Mutations in a minibinder against a bacterial c-type cytochrome

The target is a bacterial c-type cytochrome with the sequence: MNTPMKIAGALLASLVSLAAWAQGGDAEIRHGRYLIQTSGCNDCHTPGYMQKDGQVAESEWLTGDAMGWHGPWGTTYPANLRQLVQQMDETTWLKRVRQPMRPPMPAPSLRAMSDADLKAIYHYVRSLGAKGQAAPAYVPPGGQVATPYLDLTPKNLPVQVAQ

The starting binder, the initial reference, is: NKMLKDLYDTYGKMAQKPLNFAEFMVVAKVAAMMTKVLEASEDPEERAELRRDAYELLDVIKKSIEQVDDPEEKAEMTEIYDIQRKRLDNA

All structures and outcomes here are computed, not measured.

The first mutant, M3G/K29S, shortens binder Met3, which rests on target Leu152, and Lys29, which lies across target Met50, Gln51, Met67 and Leu150. It is predicted to weaken binding greatly. No reliable binding mode emerges, probably because glycine and serine offer too little nonpolar surface.

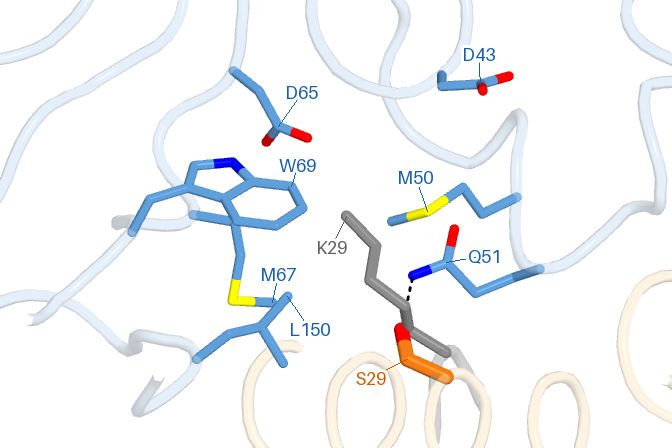
K29S near target Met50, Gln51, Met67 and Leu150, with the old side chain gray, the new one orange and target residues blue. Only one of the repeated predictions is pictured each time, with dashes for its possible hydrogen bonds; only those that persist from model to model count as bonds in the text.

A28T/K29S pairs the same lysine replacement with a change at Ala28, which touches target Gln51. Strong destabilization of the complex is predicted, and the binder's placement is uncertain. Losing Lys29 is a plausible common cause, although neither mutant isolates it.

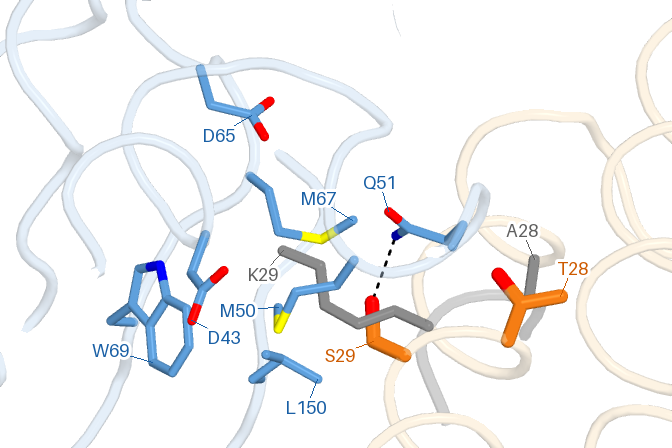
A28T/K29S beside target Met50, Gln51 and Met67.

In D6E/I80Y, the residues replaced are Asp6, which grazes target Lys155, and Ile80, which sits against target Gln51 and Lys52. Binding is predicted to weaken sharply. No dependable arrangement is found; the tyrosine may be a poor fit for the space isoleucine fills.

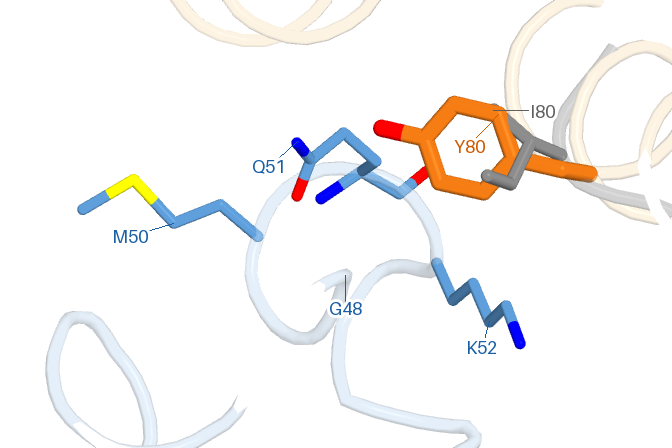
I80Y overlaid on the reference complex, near target Gln51 and Lys52.

E79S/R87K alters Glu79 and Arg87, which form salt bridges with target Lys52 and Asp53, respectively. The pair is predicted to destabilize the complex. Lys87 keeps its bridge while Ser79 makes no lasting contact, so the missing glutamate is the likelier cause.

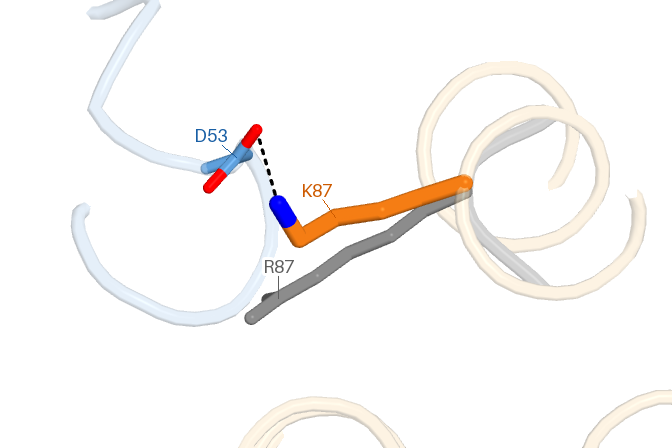
R87K opposite target Asp53.

A28M/T35S/R87K changes Ala28, against target Gln51, Thr35, which has no regular partner, and Arg87, paired with target Asp53. It is predicted to strengthen binding and becomes the reference. Met28 and Lys87 keep those partners, and Ser35 gains none. Binder Leu7 now meets target Leu152, Tyr11 hydrogen-bonds to the backbone of target Asp151, and Met25 leans on target Gln51, while binder Glu76 and Glu79 give up contacts with target Lys52. Methionine may help the binder settle differently, but the mutations cannot be credited separately.

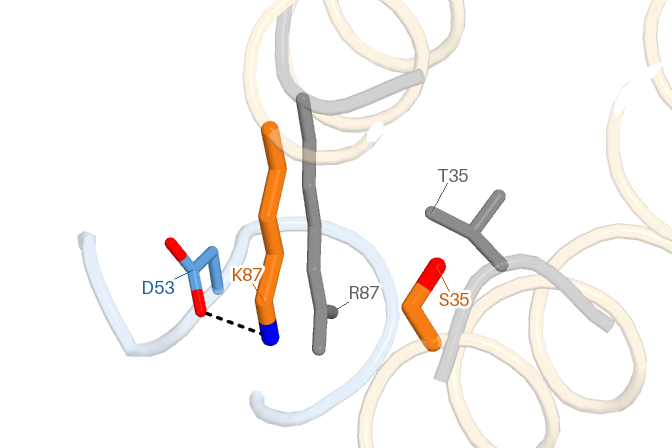
T35S/R87K, shown with target Asp53.

V26Y/I80Q replaces Val26, in contact with target Met67, and Ile80, on target Gln51 and Lys52. The predicted complex is far less stable and has no well-defined geometry. Compact aliphatic side chains may suit these sites better than larger or polar ones.

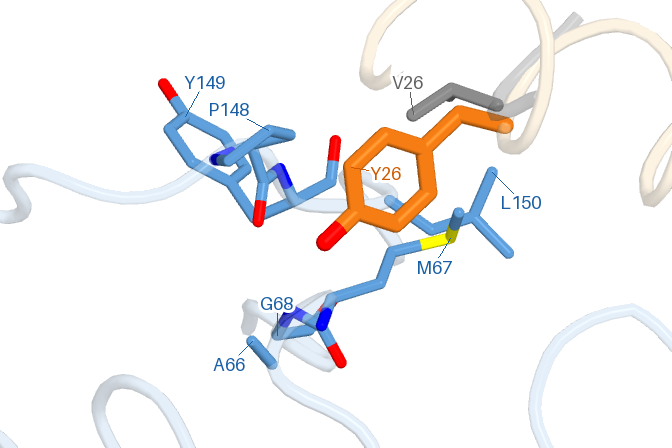
V26Y superimposed on the reference complex, near target Met67, Pro148 and Leu150.

L4I/D59S concerns Leu4 and Asp59, neither of which consistently touches the target. This mutant is predicted to stabilize the complex and is carried forward as the reference. The new residues also lack regular partners, so contacts do not explain the gain.

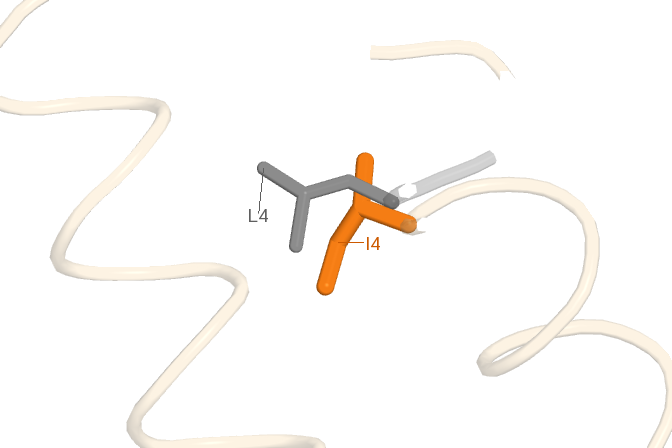
L4I, with no target residue close enough to be drawn.

K29R/M33E acts on Lys29, now against target Met50, Gln51, Met67 and Trp69, and Met33, against target Met50 and Leu150. Much weaker binding is predicted, without a trustworthy placement. A carboxylate beside this largely nonpolar patch is probably costly, and arginine may add to the penalty.

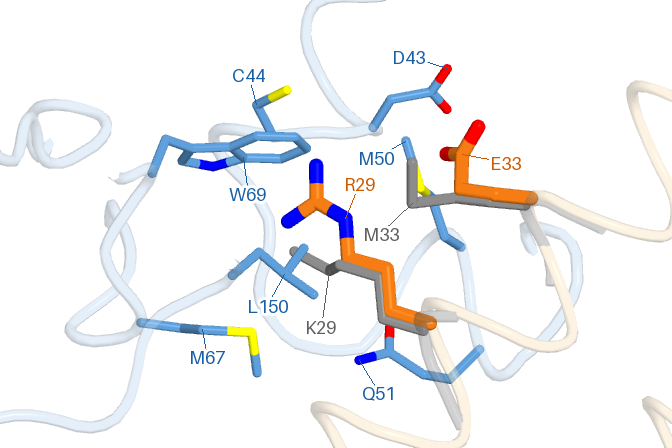
K29R/M33E overlaid on the reference complex, near target Met50, Met67, Trp69 and Leu150.

K2R/S64N exchanges Lys2, which brushes target Lys155 and Asn156, and Ser64, which has no persistent target contact. Binding is predicted to strengthen, making this the new reference. Arg2 only skims target Lys155 and Asn64 finds no partner, leaving the reason unclear.

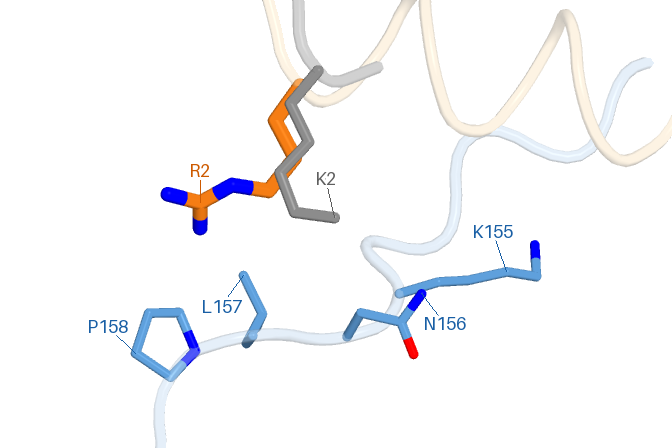
K2R near target Lys155 and Asn156.

M28N/K36L replaces Met28, on target Gln51, and Lys36, which forms a salt bridge with target Asp43 and lies against target Met50. It is predicted to destabilize the complex severely. Asn28 retains its partner, but Leu36 scarcely reaches target Met50, whose backbone also loses a hydrogen bond from binder Gln84. These losses and that of the charge pair probably outweigh a restored bridge between binder Glu76 and target Lys52.

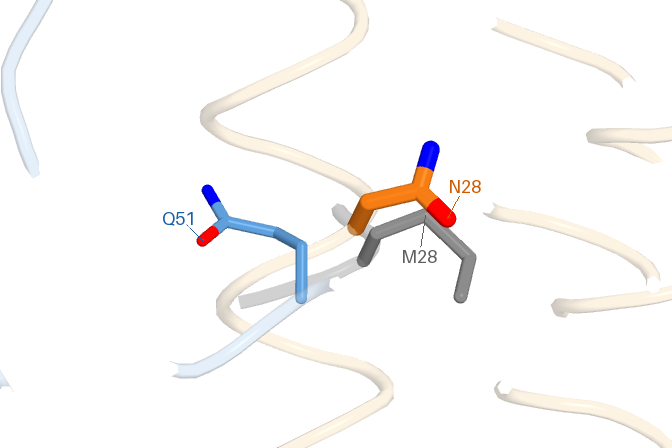
M28N beside target Gln51.

R2Y/A22L changes two peripheral residues, Arg2 just touching target Lys155 and Ala22 just touching target Pro148. Predicted binding weakens greatly. Tyr2 grazes target Asn156 and Leu22 sits more fully on target Pro148, contacts that do not account for the loss.

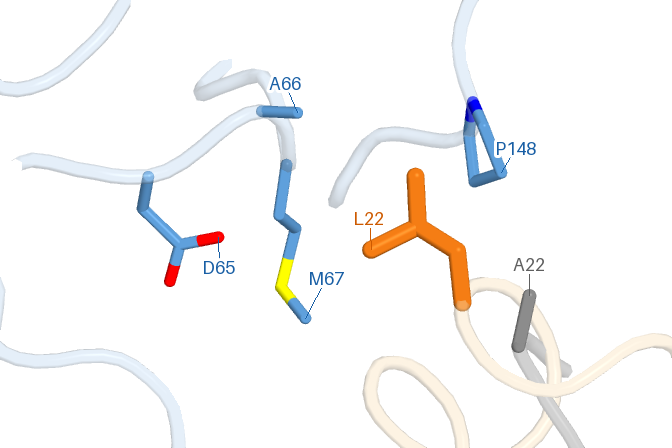
A22L near target Met67 and Pro148.

D6A/M28R substitutes Asp6, now hydrogen-bonded to the backbone of target Lys155, and Met28, on target Gln51. A large destabilization is predicted, and the binder cannot be placed reliably. Alanine has no side-chain group for that bond and arginine introduces a charge; either could be responsible.

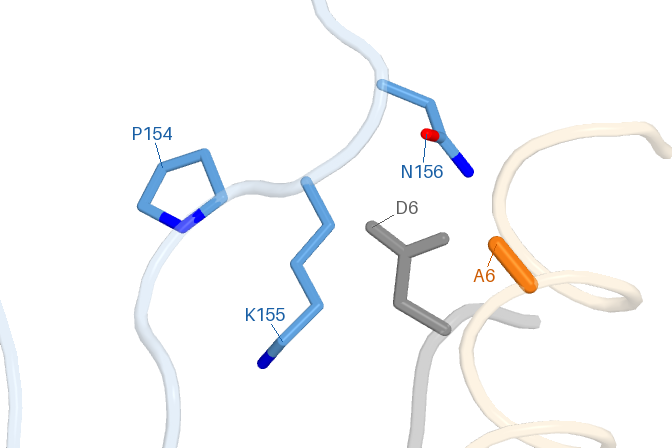
D6A superimposed on the reference complex, near target Pro154, Lys155 and Asn156.

M33Q/I83S affects Met33, against target Met50 and Leu150, and Ile83, against target Lys52, Asp53 and Gln55. The mutations are predicted to weaken binding drastically, leaving its geometry unresolved. Lost hydrophobic surface is a likely cause, since even polar target residues offer carbon atoms to pack against.

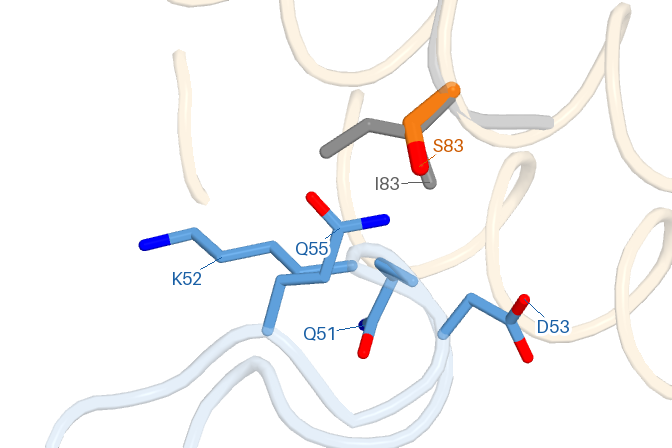
I83S overlaid on the reference complex, beside target Lys52, Asp53 and Gln55.

Y11I/M28L replaces Tyr11, which contacts target Leu150 and bonds to the backbone of target Asp151, along with Met28 on target Gln51. The complex is predicted to be strongly destabilized, with no credible binding mode. Isoleucine lacks tyrosine's ring and hydroxyl, and branched leucine may fit less readily than methionine.

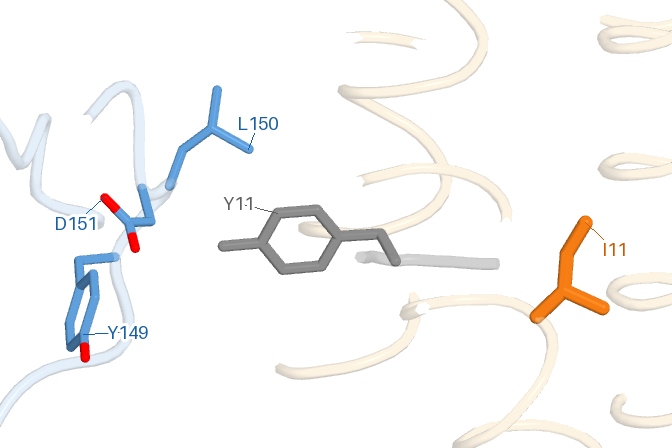
Y11I superimposed on the reference complex, near target Tyr149, Leu150 and Asp151.

K29Y/K87R changes Lys29, on target Met50, Gln51, Met67 and Trp69, and Lys87, paired with target Asp53. Weaker binding is predicted. Both positions keep their partners, Tyr29 adds target Leu150 and a hydrogen bond to the backbone of target Asp43, and binder Thr10 bonds to target Lys155. The richer contacts leave the decline unexplained.

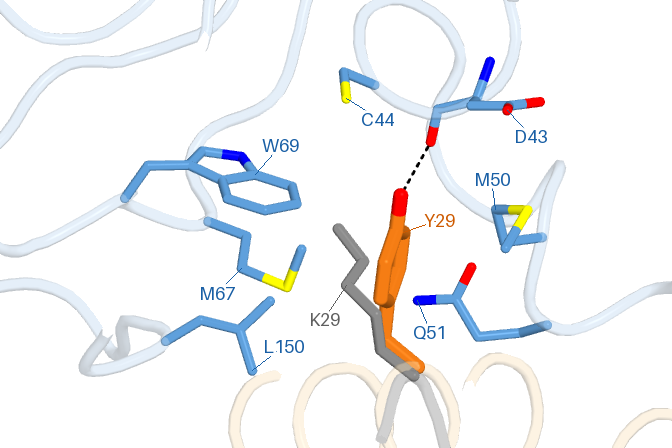
K29Y among target Asp43, Met50, Met67, Trp69 and Leu150.

D6F/L7A alters Asp6, bonded to the backbone of target Lys155, and Leu7, nestled against target Leu150 and Leu152. It is predicted to destabilize the complex greatly. Phe6 merely brushes target Asp151 and Ala7 loses regular contact, which a new hydrogen bond from binder Lys29 to the backbone of target Asp43 apparently cannot offset.

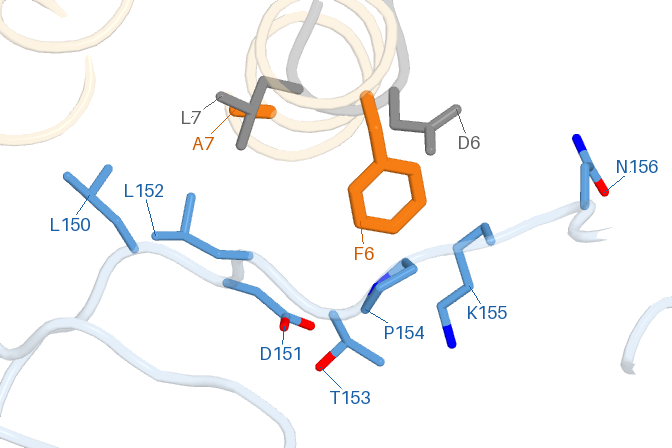
D6F/L7A beside target Leu150, Asp151, Leu152 and Lys155.

K29R/M33F enlarges Lys29, on target Met50, Gln51, Met67 and Trp69, and Met33, on target Met50 and Leu150. Binding is predicted to be far weaker. Arg29 gains a salt bridge with target Asp65 and a bond to the backbone of target Asp43 but leaves target Met50, while Phe33 adds target Trp69. The bulkier pair may fit less well despite these additions.

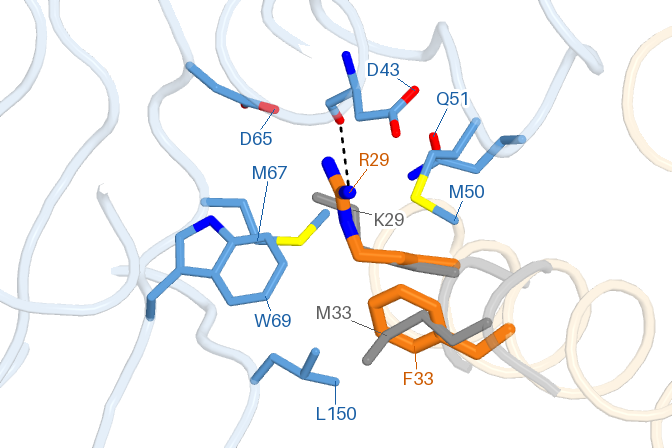
K29R/M33F among target Asp43, Met50, Asp65, Trp69 and Leu150.

The best design carries K2R/L4I/A28M/T35S/D59S/S64N/R87K and is predicted to bind far more strongly than the start, through a confidently modelled interface. Its sequence is: NRMIKDLYDTYGKMAQKPLNFAEFMVVMKVAAMMSKVLEASEDPEERAELRRDAYELLSVIKKNIEQVDDPEEKAEMTEIYDIQRKKLDNA

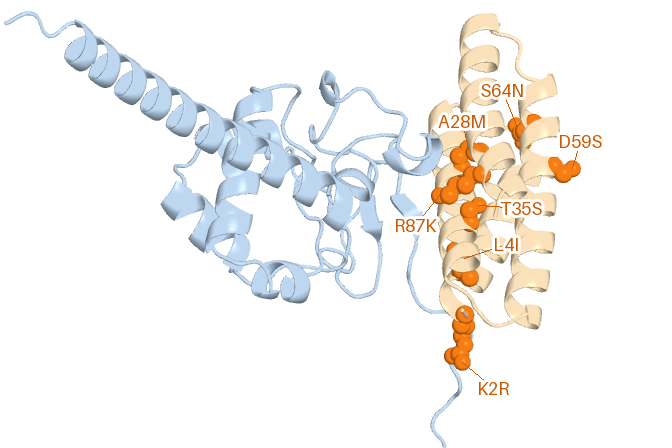
The final complex, with the target pale blue, the binder pale orange and side chains that differ from the start as orange spheres.

The predictions favor a binder whose second helix covers target Met50, Gln51, Met67, Trp69 and Leu150 with flexible Met25, Met28, Lys29 and Met33 and small Val26 and Ala32. On the first helix, they favor hydrophobic Leu7 against target Leu150 and Leu152, with Asp6 and Tyr11 hydrogen-bonding to the target backbone. On the fourth, aliphatic Ile80 and Ile83 rest on target Lys52 and its neighbours, and binder Gln84 bonds to the backbone of target Met50 and Gln51. Positive charges at binder positions 36 and 87 complement target Asp43 and Asp53.

Because mutations were made in combination, individual preferences remain inferences. The predictions generally disfavor shortening the central side chains, making the hydrophobic ones polar, or introducing arginine or aromatic rings on the second helix, even where this adds contacts.